Researcher: The target is the plasmid maintenance system killer protein from Chloroflexota.

Target sequence: MDVAFRSRRLQQRYERSAEATRSWGPDVGRRYIQRVESLFGADRIQDLYQVRAFDLHPLTGDRAGQYAMRLTGQMRLILTIDGDRNVTVEEVTDYHA

Starting nanobody, numbered sequentially along the chain: QVQLQESGGGLVQAGGSLRLSCAASGRTISNYIMGWYRQAPGKERELVATIFSSGYTIYADSVRGRFTIARDNAKNTVYLQMNSLNPEDTAVYYCNAKDIRGSGSIKESYWGQGTQVTVSS

Modeller: Every structure and outcome here comes from a model's prediction of the interface, not from measurement.

Researcher: What does I33P+Y56F+I100L+S105L do to the nanobody?

Modeller: I33 in CDR1 rests on target G41, and Y56 in CDR2 contacts target Q34 and hydrogen-bonds to R35. In CDR3, I100 lies against target F40, which S105 grazes. The variant ranks far worse than the start. P33 loses its contact and F56 its hydrogen bond, while the CDR3 contacts persist. Either loss could contribute.

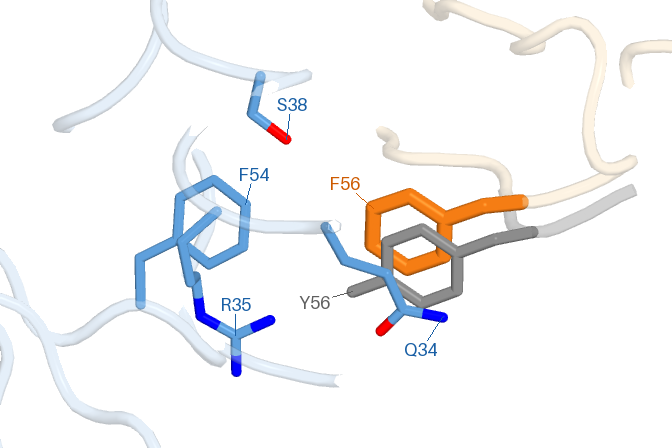
Y56F, with the old side chain gray, the new one orange, and target Q34, R35, S38 and F54 blue. Here and below, any dashes link polar atoms that lie close in one sampled model; a bond that most other predictions lack is treated as absent in the text.

Researcher: And F52D+Y59F+G102S?

Modeller: In CDR2, F52 covers target E37 and S38, and Y59 brushes target Q50 and V51. G102 in CDR3 skims target E15. Binding is predicted to be much weaker, with no reliable pose. Replacing an aromatic ring with a carboxylate beside target E37 may cause repulsion.

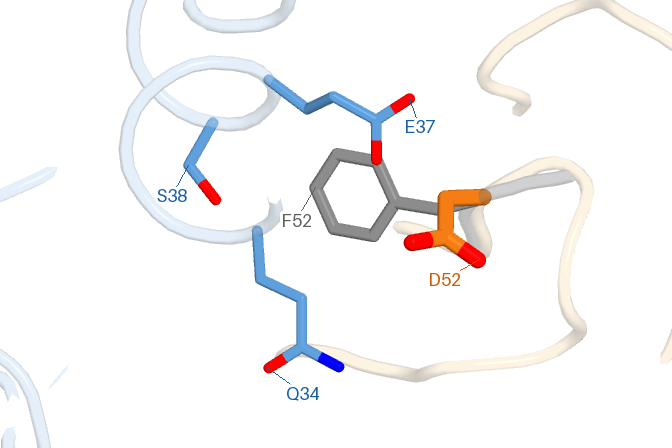
F52D overlaid on the earlier pose, with target Q34, E37 and S38.

Researcher: What about Y56K+I58E+Y59F, all in CDR2?

Modeller: Between the two tyrosines, I58 sits against target V51 and F54. This ranks far worse, and the model cannot place it confidently. A charge probably suits that hydrophobic patch poorly, though I58E is not isolated.

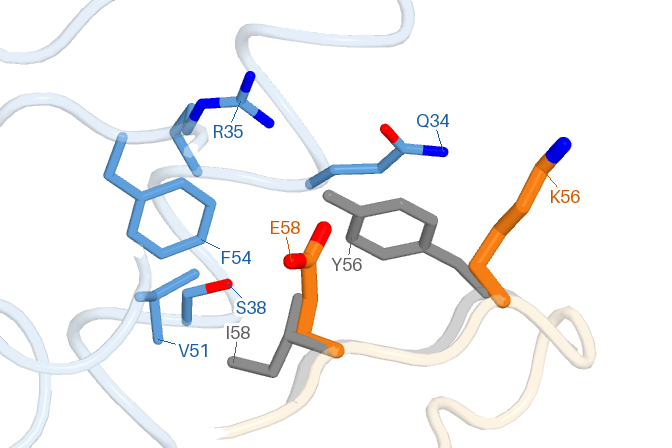
Y56K+I58E overlaid on the earlier pose, with target Q34, R35, V51 and F54.

Researcher: How does R101D+G104L fare in CDR3?

Modeller: R101 has no stable contact, and G104 only skims target V3, Y14, E15 and F40. The pair ranks worse, so the start remains the running best. L104 does nestle among target F5, Q11, Y14, E15 and F40, so the contacts do not explain the decline.

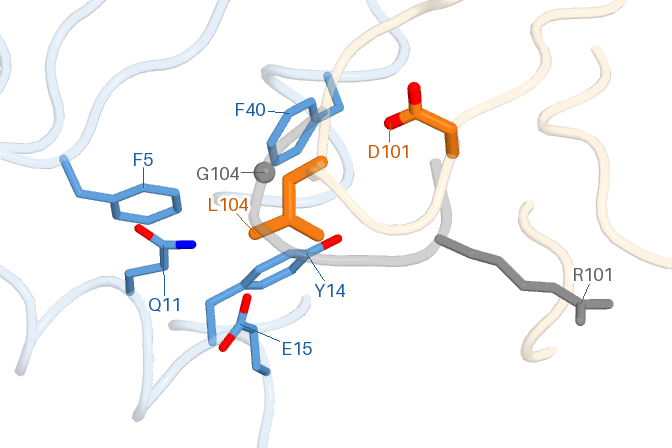
G104L+R101D, with target F5, Q11, Y14, E15 and F40.

Researcher: And R101D+G104L+S105R?

Modeller: The additional site, S105, grazes target F40. This variant is predicted to bind more tightly and becomes the running best. L104 contacts target Q11, Y14, E15 and F40. Only S105R separates it from the previous variant, so arginine appears helpful in this background. It still only grazes target F40, but may offset the charge change from R101D.

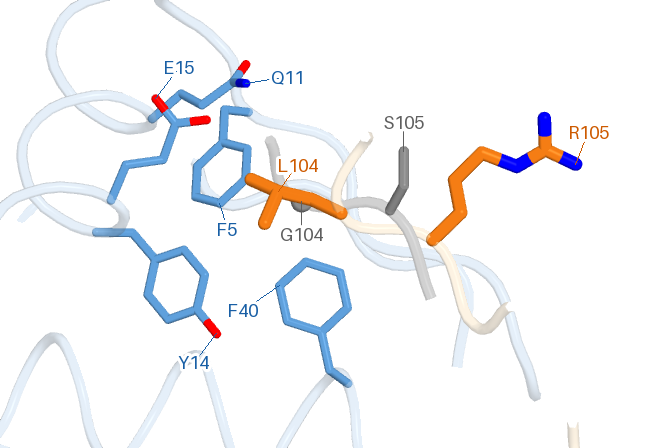
G104L+S105R, with target F5, Q11, Y14, E15 and F40.

Researcher: From there, what does S54T+Y59V+L104I do?

Modeller: S54 in CDR2 lightly touches target E37, Y59 is peripheral, and L104 occupies the patch around target Y14. The variant ranks far worse. I104 reaches target F5, Q11 and F40 but loses Y14 and E15, suggesting that branching near the backbone fits poorly.

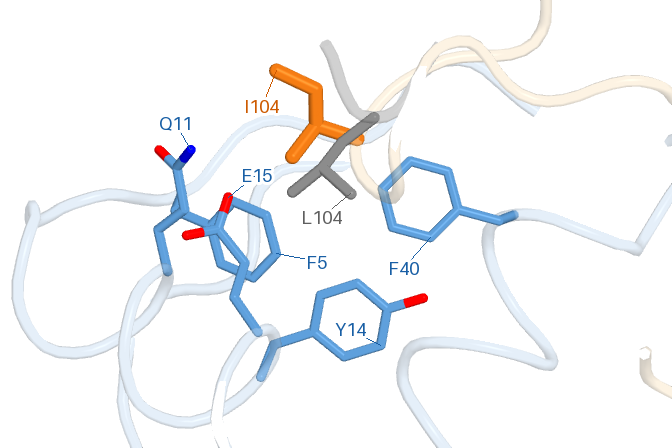
L104I, with target F5, Q11, Y14, E15 and F40.

Researcher: And Y56V+L104I?

Modeller: Y56 now leans on target Q34, while L104 holds its patch. By the model, binding is far less likely, and no dependable pose emerges. Both sites may lose packing.

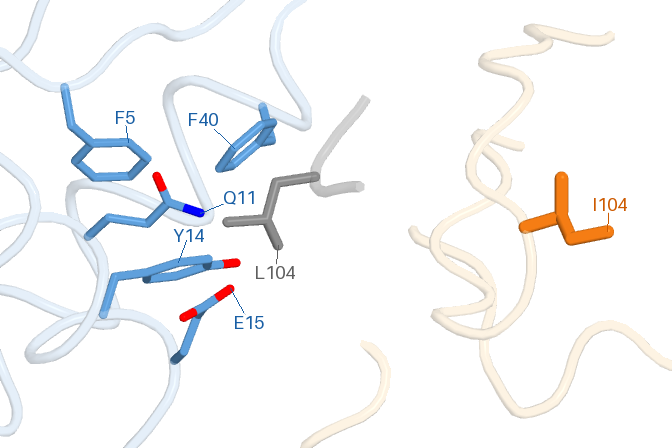
L104I overlaid on the earlier pose, with target Y14, E15 and F40.

Researcher: What about F52R+Y56H+L104I+R105Y?

Modeller: This changes the CDR2 rings on target E37, S38 and Q34, plus two CDR3 residues by target F40. It ranks far worse, without a trustworthy pose. Disrupted packing is plausible, but no single mutation can be blamed.

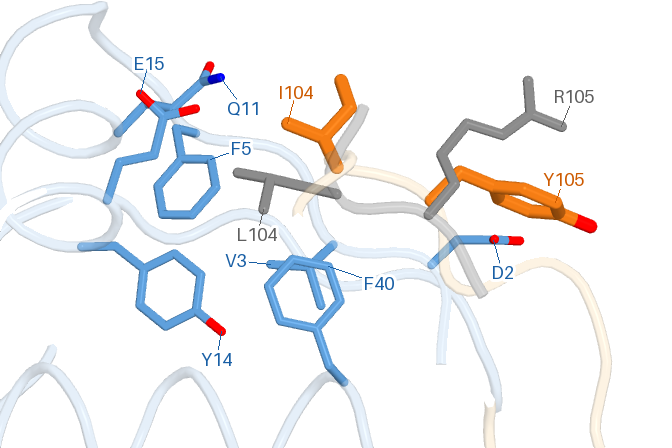
L104I+R105Y overlaid on the earlier pose, with target D2, V3, Y14 and F40.

Researcher: And F52Y+I58S+Y59F+L104V?

Modeller: F52, I58 and L104 meet the target around E37, F54 and Y14 respectively, with Y59 at the margin. Predicted binding is much weaker, and the placement is uncertain. The smaller serine and valine may leave hydrophobic surface uncovered.

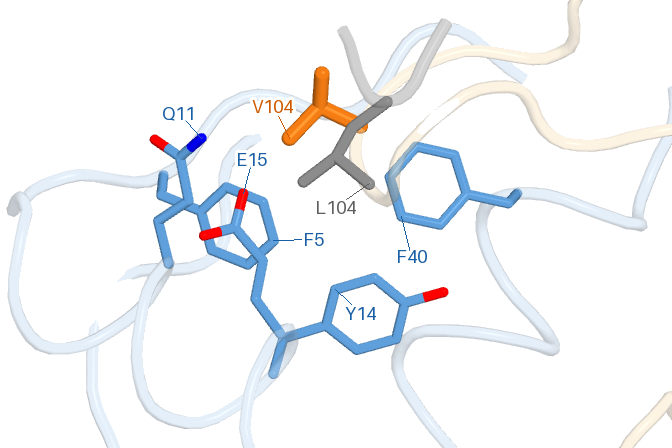
L104V, with target F5, Q11, Y14, E15 and F40.

Researcher: How about I33L+F52M+L104V+I106L?

Modeller: Besides the F52 and L104 contacts, this involves I33 on target F40 and G41, and CDR3's I106, which brushes target M1 and F40. It ranks far worse, with no settled pose. All the replacements are hydrophobic, so shape probably matters too.

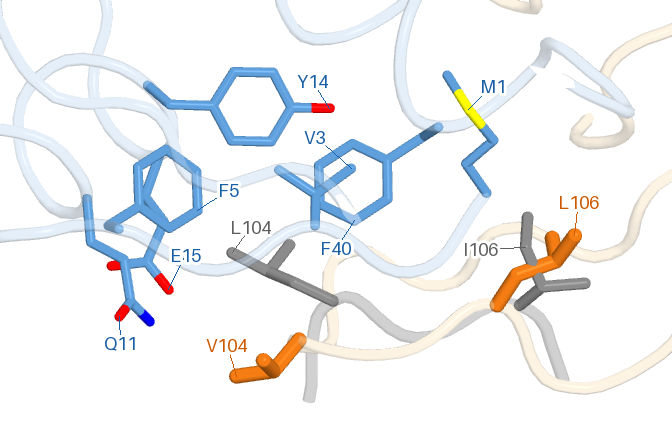
L104V+I106L overlaid on the earlier pose, with target M1, Y14 and F40.

Researcher: And I33S+Y56H+I58T+Y59G?

Modeller: I33, Y56 and I58 rest on the target around G41, Q34 and F54, while Y59 skims target Q50 and V51. The set is predicted to be very harmful. The pose changes: S33 has no stable contact, H56 hydrogen-bonds to target S17, T58 meets the target's I33, and the G59 backbone bonds to target Q34. These contacts apparently cannot replace the original packing.

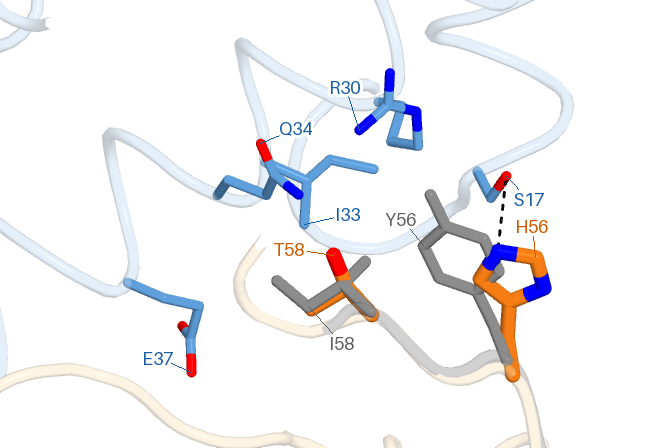
Y56H+I58T, with the old binder overlaid on the new pose, near target S17, I33 and Q34.

Researcher: What does I58V+D99Y do?

Modeller: I58 contacts target F54, and D99 in CDR3 has no lasting partner on the target. The pair ranks better and is carried forward. V58 meets both target V51 and F54, while Y99 makes no stable contact. Valine may fit more neatly, or tyrosine may influence the loop's shape.

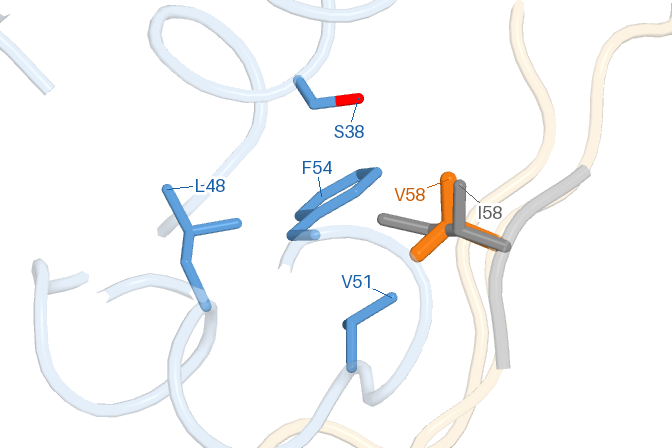
I58V, with target S38, L48, V51 and F54.

Researcher: And L104R+I106R?

Modeller: L104 lies among target F5, Q11, Y14, E15 and F40, and I106 grazes target M1 and F40. The variant is predicted to bind more weakly. R104 hydrogen-bonds to the target's V3 backbone but retains packing only on F40, and R106 disengages. Binder K107 gains a salt bridge to target D2, yet the lost packing seems to count for more.

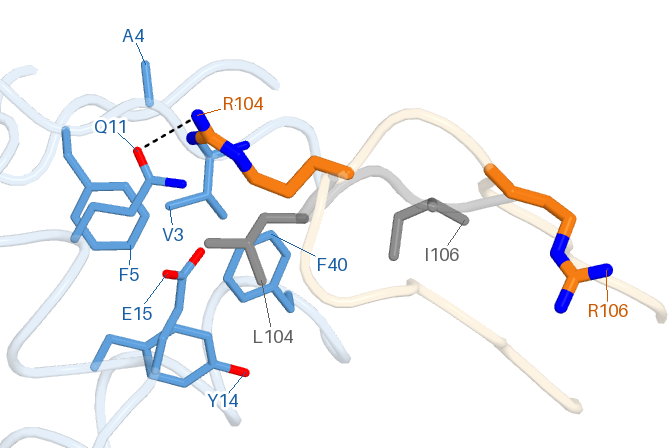
L104R+I106R, with target V3, F5, Y14 and F40.

Researcher: What about N31T+Y32W+E108D+S109N?

Modeller: The first two sit in CDR1 and the others in CDR3, none in steady contact with the target. The set is predicted to be helpful and joins the running best. The new residues make no steady contacts either, so the interface does not explain the gain. An effect on loop conformation is possible.

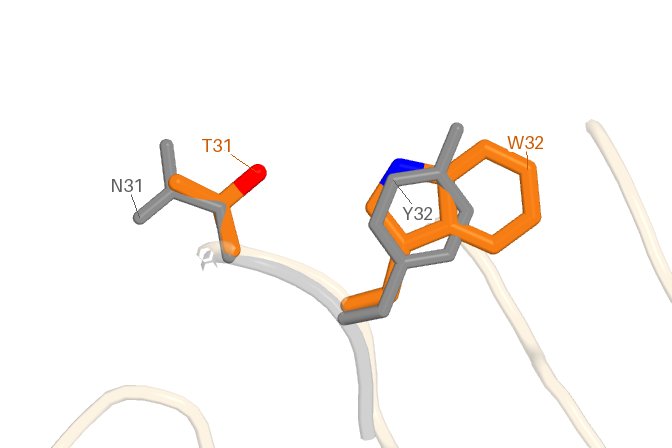
N31T+Y32W, with no target residue close enough to draw.

Researcher: And I33P+D101L+L104G+I106R?

Modeller: I33 rests on target F40 and G41, L104 fills its patch, I106 now lies against target M1, and D101 has no stable contact. This ranks far worse. P33, L101 and R106 hold no contacts, G104 merely skims target F40, and framework W111 leaves target D43. Lost packing probably outweighs the regained bonds from binder Y56 and D61 to target R35 and R52.

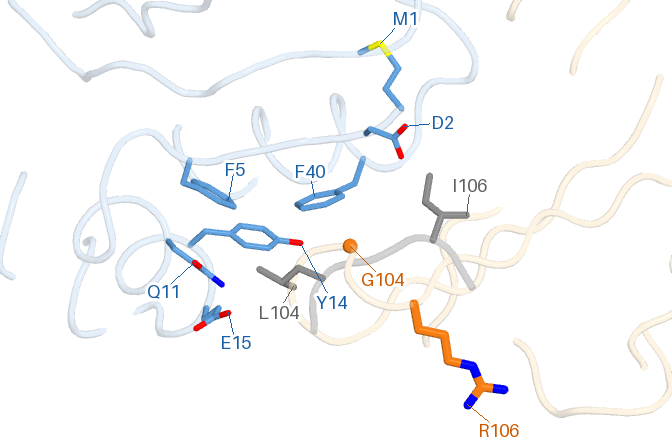
L104G+I106R, with target M1, F5, Y14 and F40.

Researcher: How does Y59P+G102F+L104Y fare?

Modeller: Y59 brushes target Q50 and V51, and G102 skims target E15 beside the L104 patch. The model finds binding much less likely. Y104 nevertheless keeps leucine's partners and adds hydrogen bonds to target V3 and E15, while P59 and F102 lose only marginal contacts. Adding proline or removing glycine might strain the backbone.

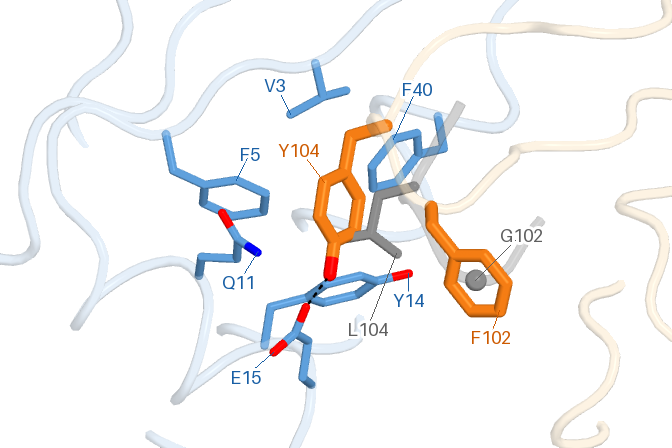
L104Y+G102F, with target V3, Y14, E15 and F40.

Researcher: And Y56P+I106Q?

Modeller: Y56 contacts target Q34, and I106 target M1. The pair ranks far worse. P56 keeps its partner, but Q106 does not. Binder S53 gains a hydrogen bond to target E37, while framework D61 loses its backbone bond to target Q50. Proline may distort CDR2, and glutamine may suit methionine poorly.

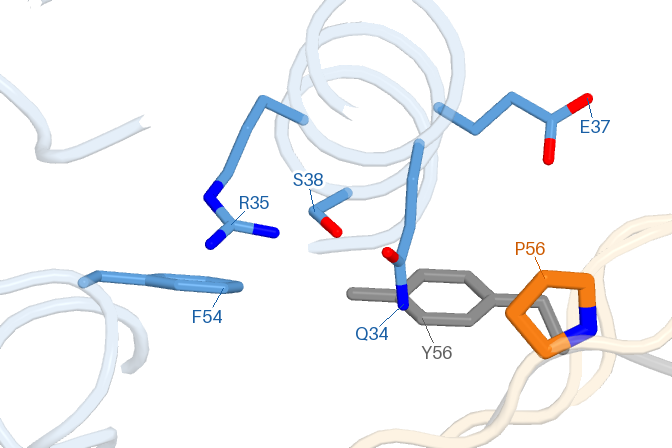
Y56P, with target Q34, R35, E37, S38 and F54.

Researcher: What about Y56N+G102R+L104D+I106M?

Modeller: The original residues sit by target Q34, E15, the Y14 patch and M1 respectively. Binding is predicted to be far weaker. In an altered pose, D104 has no stable contact, N56 and M106 only graze the target, and R102 approaches the like-charged target R8. Aspartate is probably unwelcome among aromatic rings and beside target E15.

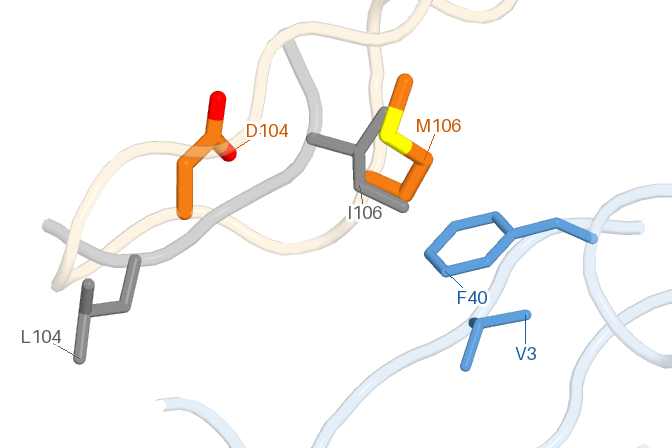
L104D+I106M, with the old binder overlaid on the new pose, near target V3 and F40.

Researcher: Which design is best overall?

Modeller: The one carrying N31T+Y32W+I58V+D99Y+R101D+G104L+S105R+E108D+S109N. It ranks far better than the start and has a confidently predicted interface.

Final sequence: QVQLQESGGGLVQAGGSLRLSCAASGRTISTWIMGWYRQAPGKERELVATIFSSGYTVYADSVRGRFTIARDNAKNTVYLQMNSLNPEDTAVYYCNAKYIDGSLRIKDNYWGQGTQVTVSS

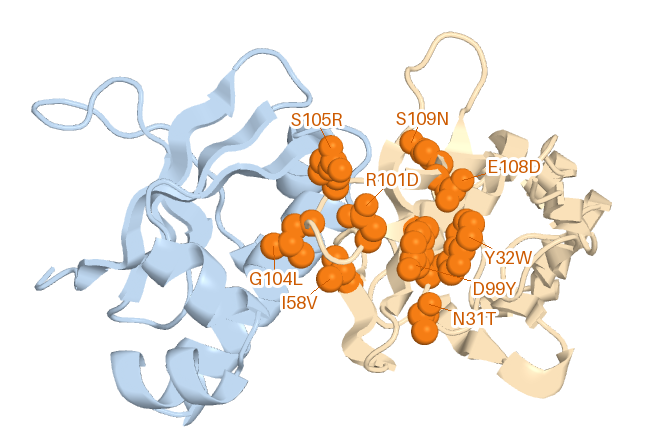
The final complex, with the target pale blue, the binder pale orange and the mutated side chains as orange spheres.

Researcher: What does this target want from a binder?

Modeller: The predictions favor well-fitted hydrophobic side chains: binder I33 and I100 on target F40, I106 on target M1, and L104 among target F5, Q11, Y14, E15 and F40, accompanied by binder R105. In CDR2, they favor aromatic F52 over target E37 and S38, Y56 on target Q34, and compact V58 against target V51 and F54.

Polar contacts, never varied here, complete the modelled interface. Framework Y37, E44 and R45 engage target D43 and R44, while binder D61 and K98 bond to the target backbone at Q50 and G41. Framework L47 and W111 add packing on target D47 and D43.

Since the mutations come in groups, the cautions are inferences. The predictions disfavor charges at binder positions 52, 58, 104 and 106, prolines at 33, 56 and 59, and isoleucine or valine at 104. They also give no reason to trade close packing for an extra hydrogen bond or salt bridge.